# Nanobody design against a DUF2325 domain-containing protein

The target is a DUF2325 domain-containing protein from Nitrospinota, possibly one domain of it: MSVAIIGGLDRLKRSYERECRNRGFDARVFSQRIPNMARRMDGVNRILIFTGTVAHPMVTEAVRVAKENNIPVDRCHSSSISALKRCLSGLI

The starting nanobody, numbered sequentially rather than by an antibody scheme, is: DVQLVESGGGSVQAGGSLRLSCAASGRTDSIDFMAWFRQAPGKEREFVVAIKWSSGSASYADSVKGRFTISVDNAKDTVYLQMNSLKPEDTAVYYCAAYVVDRSTNRFYDYWGLGTQVTVSS

In silico complex, binder last:
Amino acid sequence: MSVAIIGGLDRLKRSYERECRNRGFDARVFSQRIPNMARRMDGVNRILIFTGTVAHPMVTEAVRVAKENNIPVDRCHSSSISALKRCLSGLI
Amino acid sequence: DVQLVESGGGSVQAGGSLRLSCAASGRTDSIDFMAWFRQAPGKEREFVVAIKWSSGSASYADSVKGRFTISVDNAKDTVYLQMNSLKPEDTAVYYCAAYVVDRSTNRFYDYWGLGTQVTVSS
Repeated sequence: MSVAIIGGLDRLKRSYERECRNRGFDARVFSQRIPNMARRMDGVNRILIFTGTVAHPMVTEAVRVAKENNIPVDRCHSSSISALKRCLSGLI
Repeated sequence: DVQLVESGGGSVQAGGSLRLSCAASGRTDSIDFMAWFRQAPGKEREFVVAIKWSSGSASYADSVKGRFTISVDNAKDTVYLQMNSLKPEDTAVYYCAAYVVDRSTNRFYDYWGLGTQVTVSS
């Protein structure tokens, strides 16, 4: 199962990936704006947004991609590892 | 759950100003942020500006920085877009969007207005 993580801190990217992997998720972390986000979402099953540490244009693009591909989008208010753990438990 | 009504569009000469409004109704307490988008004929819809509902912190597209100002009146559940120094390339239908979090599910949703036309003549 693939989860796209939108936002968060660049320095925690590997920690986000590890925490997802420990729970059987394949993580794809988008901590900065990139062109053609839709192409990078191929095969993604869930989207998780760190609403406290995200640029608004990234959220609007992620929601657009999610609607086009029927992907659920969930909020995680804080971008700490402990918050991610709680948010990932809600996805199962 | 959230309904959005834009107003304030119209025609203006280059260098002029317009003020757009977007009035939100329904479950407005669930709004995380509001945004304006625009779409010119034959072009893709593009991001213009967003404002965080709770803090008033705003993010602008580079093409409008210094010319456009967004604000929110939480008492009226309304956002305003002051557009100054308008150029012909600002001509578009302007859409208001609300990005909402359902507290019970933590699911994100978006809601859109029908748009308001802005026309800037040379």

All structures and effects on binding described here come from computation, and none has been checked by experiment.

Round 1. S59L and N106W together are predicted to bind far worse than the starting design, which remains the template for further changes. In the template, Ser59 of CDR2 hydrogen-bonds to the target's His56, while Asn106 of CDR3 bonds to the target's Arg75, both backbone to backbone and through a further hydrogen bond. Leucine has no hydroxyl to offer, and tryptophan is much bulkier than asparagine. The variant cannot be placed reliably on the target, so either change could be responsible.

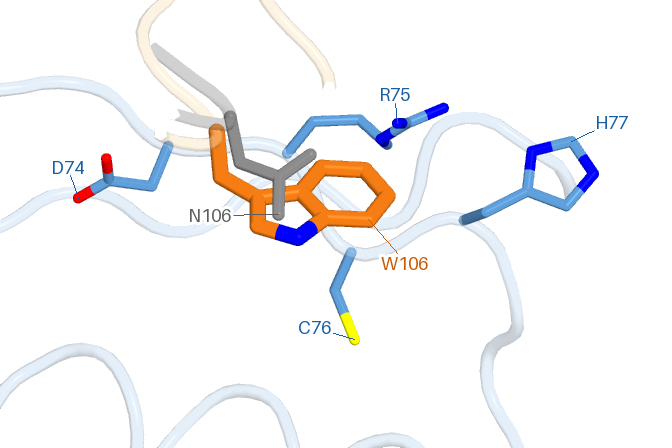
N106W overlaid on the earlier pose near target Asp74, Arg75, Cys76 and His77, with the old side chain gray, the new one orange and target residues blue. Dashes in these pictures mark polar contacts in a single prediction; a bond that most other predictions lack is treated as absent in the text.

Round 2. I51T with Y99M ranks far lower, and the template stays. Ile51 in CDR2 only grazes the target's His56, whereas Tyr99 in CDR3 rests against Thr60 and Val63 on a target helix. Methionine is hydrophobic but trades a rigid ring for a flexible chain, which may cover that surface poorly. With no dependable model of the complex, an effect of Thr51 on the nanobody's own fold is also possible.

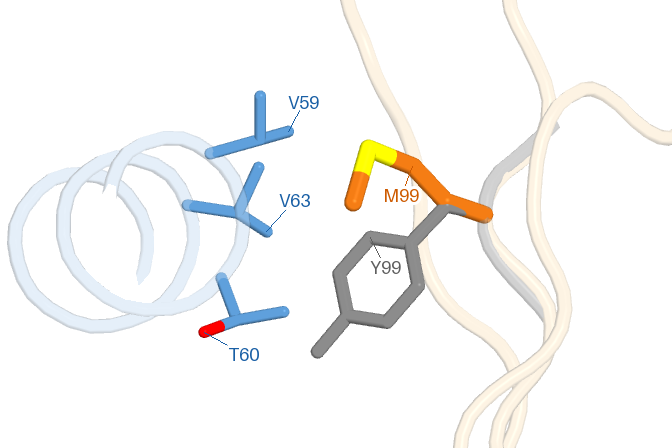
Y99M overlaid on the earlier pose beside target Val59, Thr60 and Val63.

Round 3. The pair F33S and S57D is expected to hurt badly and is dropped. Phe33 in CDR1 lies across His56, Val59 and Thr60 of the target helix, and serine is too small and polar to fill that space. Ser57 in CDR2 has only marginal contact with the target's His56. The lost ring is the likelier cause, although the variant's position is too uncertain to show it.

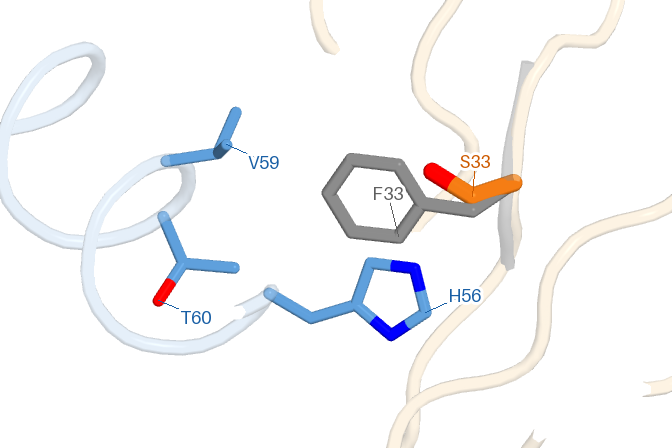
F33S overlaid on the earlier pose with target His56, Val59 and Thr60.

Round 4. A50V plus F108L underperforms heavily in silico, leaving the template unchanged. Ala50 in CDR2 sits against the target's His56, where a branched valine could be crowded. Phe108 in CDR3 contacts the target's Ile49, Thr51, Val73 and Arg75, and its backbone bonds to that of Val73. Leucine keeps the hydrophobic character with less reach. No convincing complex emerges, and this round cannot separate the two changes.

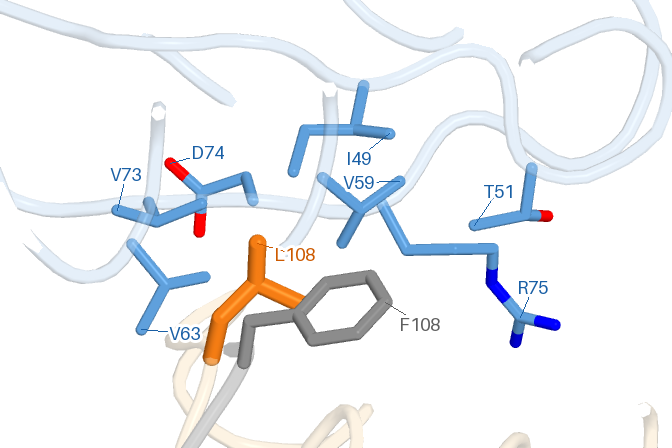
F108L overlaid on the earlier pose among target Ile49, Thr51, Val59, Val63, Val73, Asp74 and Arg75.

Round 5. Three CDR3 changes, Y99I, V101Y and D110N, rank far below the template and are not kept. Isoleucine removes the ring that meets the target's Thr60 and Val63, and tyrosine adds bulk where Val101 touches the target's Arg75. Asp110 contacts the target's Val63 and forms a salt bridge with its Lys67. Asparagine has a similar shape but no charge, so it cannot supply that bridge. Any of these could explain the lack of a well-defined complex.

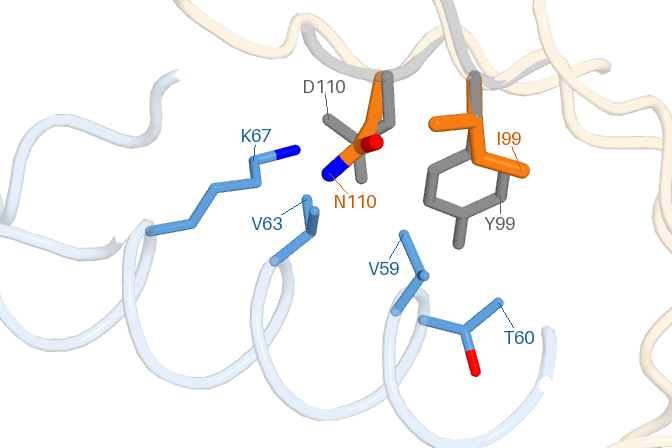
D110N and Y99I overlaid on the earlier pose by target Val59, Thr60, Val63 and Lys67.

Round 6. With I51L, Y99F and D110Y, the nanobody is predicted to bind much worse, so the template holds. The first two changes are conservative: one rearranges a side chain at the fringe of the target's His56, and the other removes only a hydroxyl. Tyr110, however, replaces the partner of the target's Lys67 with a large neutral ring. That makes it a natural suspect, but the binding mode is unresolved and the milder changes are not cleared.

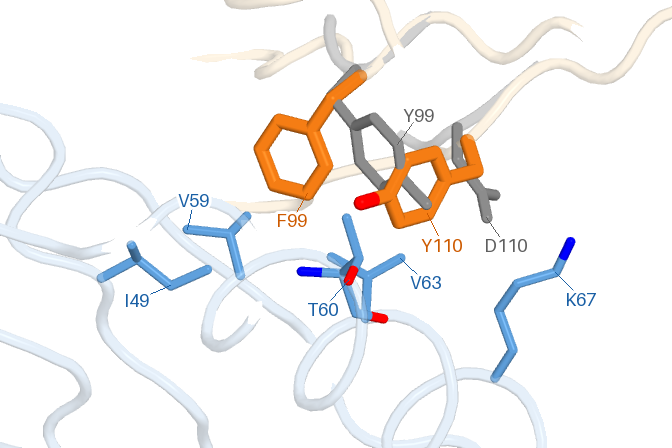
D110Y and Y99F overlaid on the earlier pose near target Ile49, Val59, Thr60, Val63 and Lys67.

Round 7. D32E, K52G and S54D together are predicted to bind better, and all three enter the template. Asp32 in CDR1 only brushes the target's Thr51, but glutamate, one carbon longer, forms a salt bridge with the target's Arg75. In CDR2, Lys52 lightly touches the target's Thr51 and His56, and glycine keeps only the faint His56 contact. Position 54 makes no lasting contact before or after. The binder's Ser59 also now nestles against His56. The new bridge is an appealing explanation, though removing a lysine and adding an acid may also suit this rather basic target.

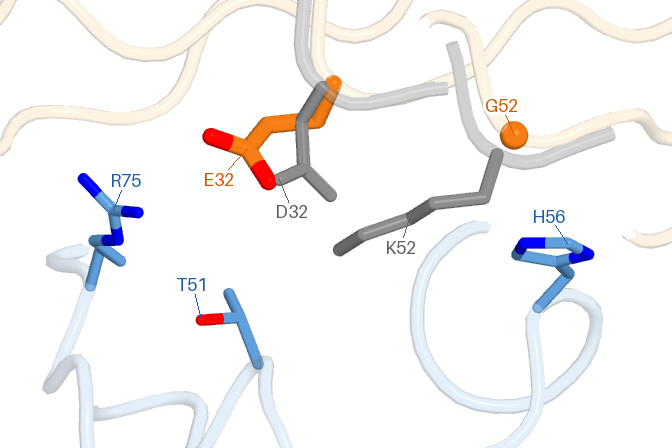
D32E and K52G with target Thr51, His56 and Arg75.

Round 8. F33S paired with A50H ranks far lower than the new template and is set aside. Both positions face the target's His56. Serine gives up the ring that also covers the target's Val59 and Thr60, while histidine puts a ring where only a methyl group sat. Bulk added at one position evidently does not make up for bulk removed at the other, and the binder finds no clear placement.

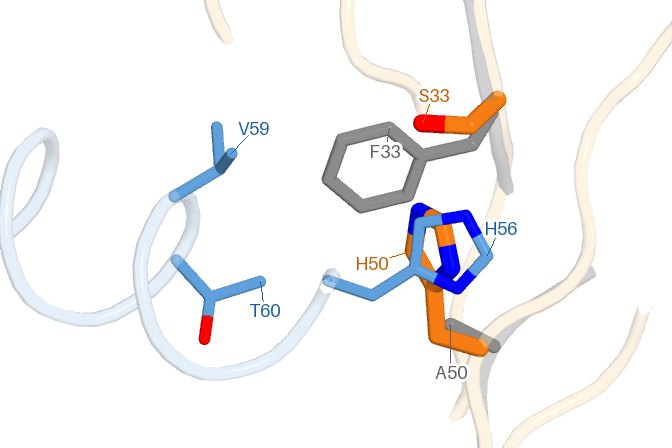
F33S and A50H overlaid on the earlier pose at target His56, Val59 and Thr60.

Round 9. A50L and D110W are expected to hurt severely, and neither is carried forward. Leucine enlarges the small side chain next to the target's His56. In the template, Asp110 lies against the target's Val63 and Lys67 and pairs with the lysine's charge. Tryptophan offers more hydrophobic surface but no charge pairing. Crowding and a lost salt bridge are both plausible, though the modeled complex is too unreliable to distinguish them.

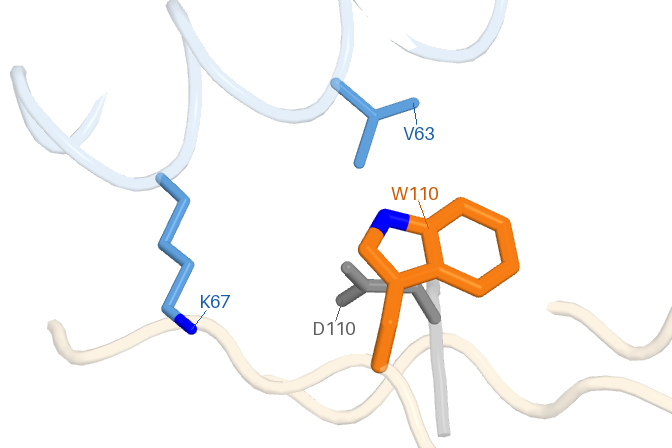
D110W beside target Val63 and Lys67.

Round 10. The combination Y99L, R103Q and D110Q underperforms by a wide margin in silico, so the template stands. Leucine lacks the flat face that Tyr99 presents to the target's Thr60 and Val63. Glutamine at 110 can hydrogen-bond but cannot balance the charge of the target's Lys67. Arg103 in CDR3 is peripheral, just skimming the target's Arg75. The two helix-facing changes seem likelier causes of the poorly defined complex.

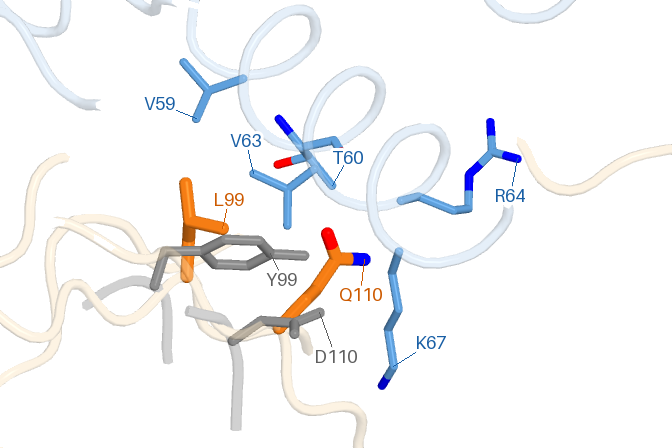
Y99L and D110Q with target Val59, Thr60, Val63, Arg64 and Lys67.

Round 11. I51R with N106Y is predicted to bind far worse and is discarded. Here the complex can still be read. Arg51 grazes the target's His56 much as isoleucine does, and Tyr106 keeps the backbone hydrogen bond to the target's Arg75. Elsewhere, the binder's Asp110 loses its close packing against the target's Lys67. These small differences do not explain so large a drop. Position 51 commonly points into a nanobody's core, where a charge would be costly, but that is only a possibility.

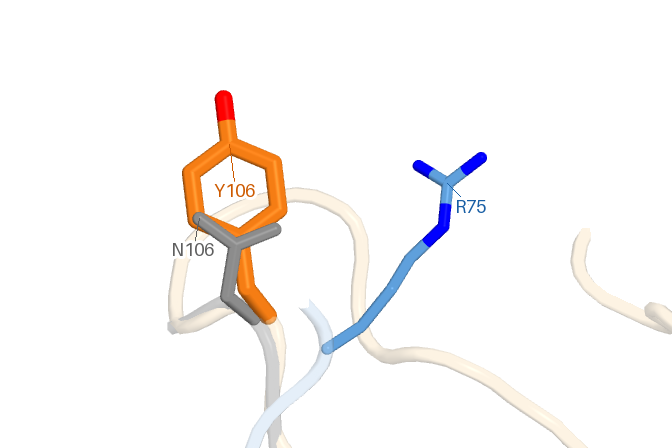
N106Y next to target Arg75.

Round 12. S59E and Y99G rank much lower, and the template is retained. Ser59 both touches and hydrogen-bonds to the target's His56. Glutamate can accept hydrogen bonds but may be too long for the same geometry. Glycine at 99 removes the whole side chain from the target's Thr60 and Val63 and makes the backbone more flexible. With both helix contacts altered, no trustworthy arrangement is found.

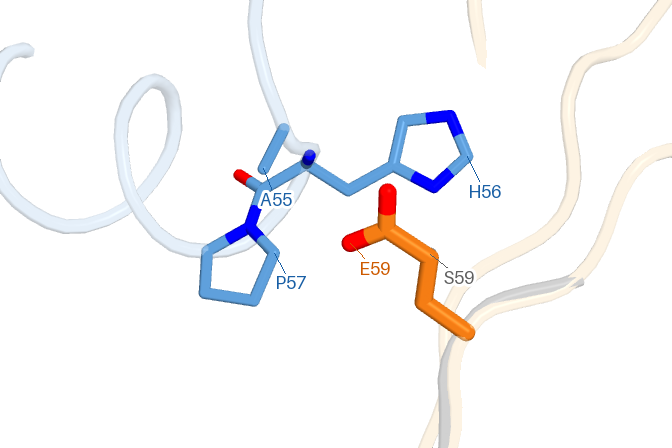
S59E overlaid on the earlier pose by target Ala55, His56 and Pro57.

Round 13. The set S59L, Y99N and D110E is expected to hurt greatly and is not adopted. Leucine removes the hydroxyl that serves the target's His56, and asparagine puts a small polar group over the target's Thr60 and Val63. Glutamate preserves the charge opposite the target's Lys67, with a longer reach. Because it comes with two harsher changes and the complex is uncertain, this round says little about glutamate alone.

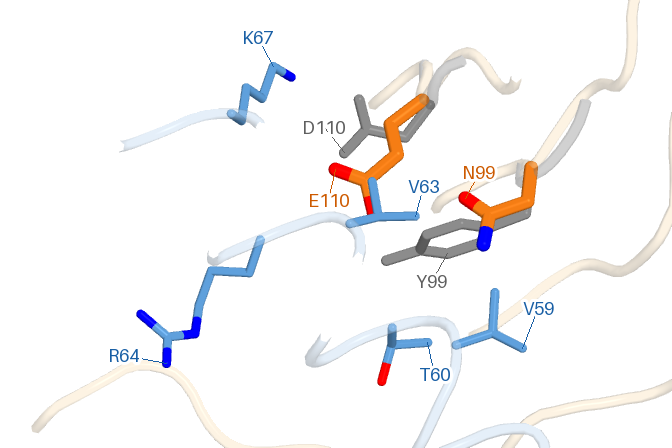
D110E and Y99N overlaid on the earlier pose near target Val59, Thr60, Val63, Arg64 and Lys67.

Round 14. F33M plus A50Q falls far short of the template in silico and is dropped. Methionine keeps position 33 hydrophobic but may not match the ring's fit to the target's His56, Val59 and Thr60. Glutamine is another larger replacement for Ala50. Like valine, histidine and leucine there, it accompanies an unresolved complex, which suggests limited room beside His56, although none is tested alone.

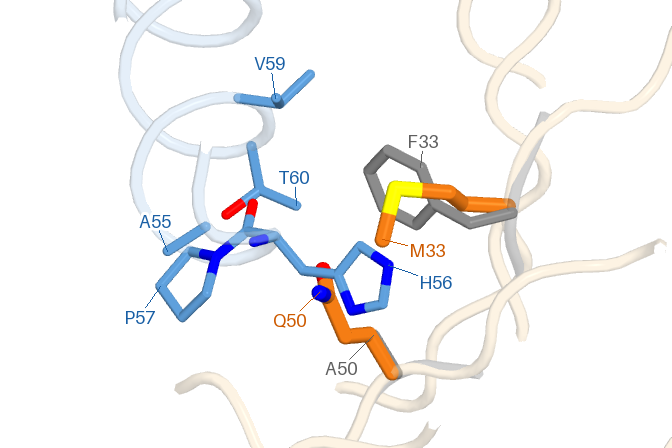
F33M and A50Q overlaid on the earlier pose with target Ala55, His56, Pro57, Val59 and Thr60.

Round 15. E32D, S59I and D110W are predicted to bind much worse, so the template is unchanged. Returning to Asp32 restores the shorter acid, which makes no bridge to the target's Arg75 in the starting design. Isoleucine cannot replace the serine's hydrogen bond to the target's His56, and tryptophan cannot form a salt bridge with its Lys67. Polar anchors across the site are disturbed at once, and the binder's placement becomes unreliable.

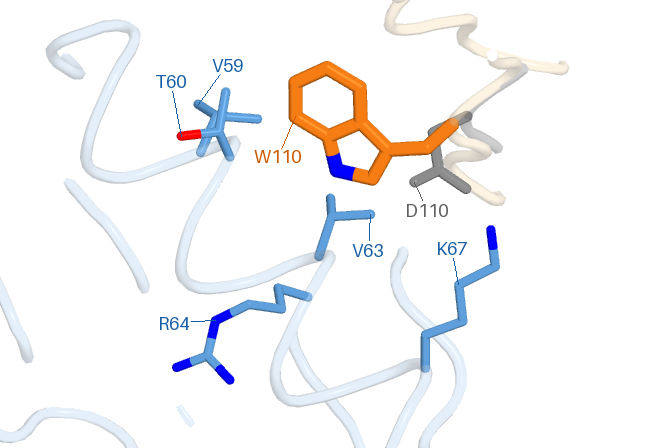
D110W overlaid on the earlier pose by target Val59, Thr60, Val63, Arg64 and Lys67.

Round 16. S59A with R103K ranks lower, though less drastically than the earlier losses, and is not kept. The complex remains interpretable. Ala59 gives up both the hydrogen bond and the packing with the target's His56, touching its Pro57 instead. Lys103 loses the arginine's slight contact with the target's Arg75. The missing hydroxyl is the more likely cost, and alanine's small size may be why the binder can still settle in place.

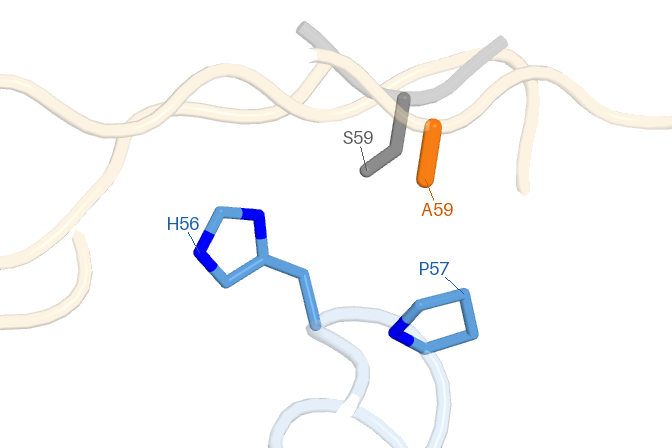
S59A beside target His56 and Pro57.

Round 17. F33Y, G52Q and F108K together underperform sharply in silico, and the template stays. Tyrosine adds a hydroxyl to the ring lying on the target helix, and glutamine restores a side chain near the target's His56. Phe108 is surrounded by the target's Ile49, Thr51, Val59, Val73 and Arg75. Lysine would bring a positive charge into this largely nonpolar spot, next to an arginine. That looks unfavorable, but no credible complex is available to confirm it.

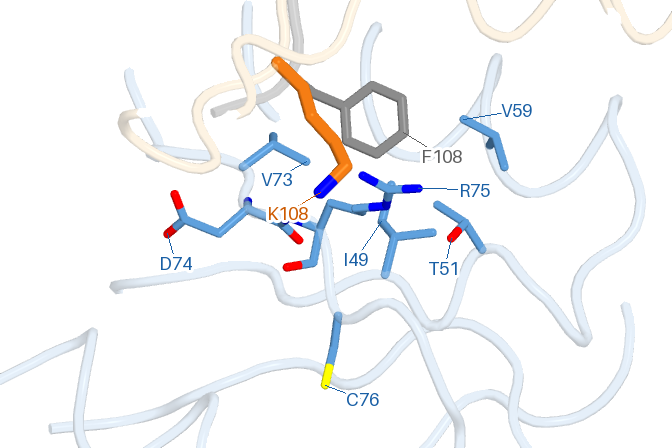
F108K overlaid on the earlier pose among target Ile49, Thr51, Val59, Val73, Asp74, Arg75 and Cys76.

Round 18. F33Y and N106Y are expected to hurt substantially and are left behind. Asn106 bonds to the target's Arg75 through its backbone, which tyrosine also manages in round 11. This time the complex is not clearly defined, perhaps because the added hydroxyl at 33 fits poorly against the target's His56, Val59 and Thr60. Both changes have appeared only in lower-ranked variants, so either or both may contribute.

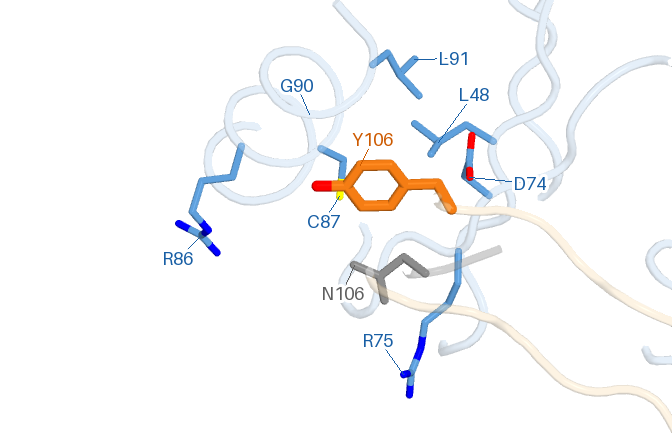
N106Y overlaid on the earlier pose near target Leu48, Asp74, Arg75, Arg86, Cys87, Gly90 and Leu91.

Round 19. D29Y with F108L outperforms the template in silico, and both changes are kept. Position 29 in CDR1 has no persistent target contact as either residue. Leu108 preserves the backbone bond to the target's Val73 and still lies against Val73 and Arg75, but gives up the ring's contacts with Ile49, Thr51 and Val59. The contacts therefore do not explain the gain, and neither change can take the credit alone. Leucine is clearly tolerated here, which casts suspicion on A50V in round 4, although that round uses a different template.

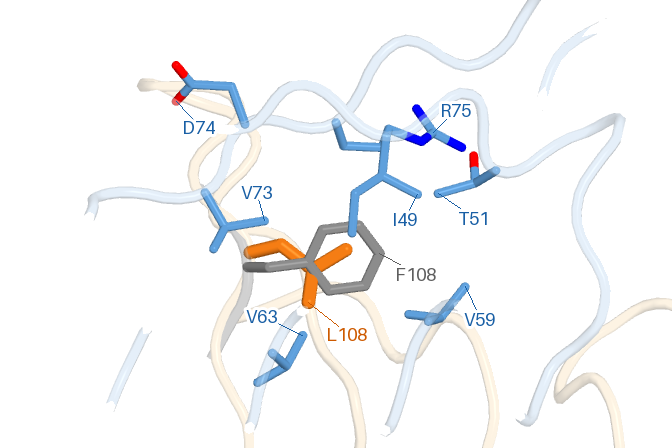
F108L among target Ile49, Thr51, Val59, Val63, Val73, Asp74 and Arg75.

The best design overall is that of round 19, carrying D29Y, D32E, K52G, S54D and F108L. It is predicted to bind far better than the start, with moderate confidence in the modeled interface. Its sequence is: DVQLVESGGGSVQAGGSLRLSCAASGRTYSIEFMAWFRQAPGKEREFVVAIGWDSGSASYADSVKGRFTISVDNAKDTVYLQMNSLKPEDTAVYYCAAYVVDRSTNRLYDYWGLGTQVTVSS

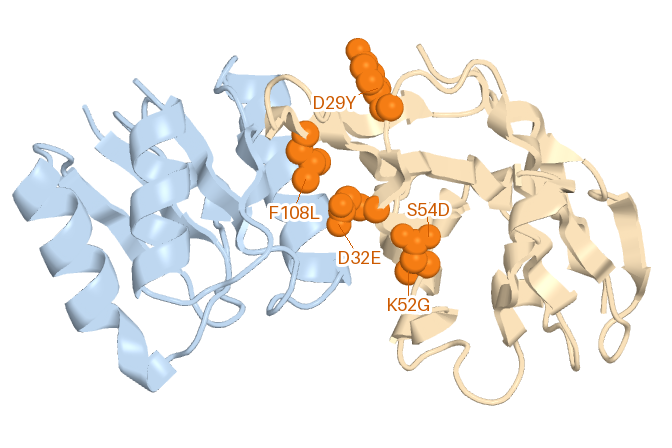
The final complex, with the target pale blue, the binder pale orange and side chains that differ from the start as orange spheres.

The predictions favor a binder that covers the target's helix and pairs with its neighboring strand. On the helix, they favor aromatic side chains: Phe33 over His56, Val59 and Thr60, and Tyr99 over Thr60 and Val63. The framework's Phe37 and Phe47, never varied, add contacts with Thr60 and Pro57. The target's His56 appears to suit small neighbors, namely Ala50 and a hydrogen-bonding Ser59.

Along the strand, the binder's positions 106 and 108 make backbone hydrogen bonds to Arg75 and Val73. The favored side chains are a compact asparagine at 106 and a hydrophobic one at 108, where leucine suffices. The binder's Val101 also touches Arg75. Complementary charges complete the site: the binder's Glu32 pairs with Arg75, Asp110 with Lys67, and Arg107 with Asp74, although Arg107 also sits near the like charge of the target's Arg46.

The predictions argue against enlarging positions 50, 59 or 106, replacing Phe33, Tyr99 or Ile51, removing the hydroxyl at 59 or the acid at 110, and placing a positive charge at 108. Since every round combines changes, these preferences are inferences from recurring patterns rather than isolated effects.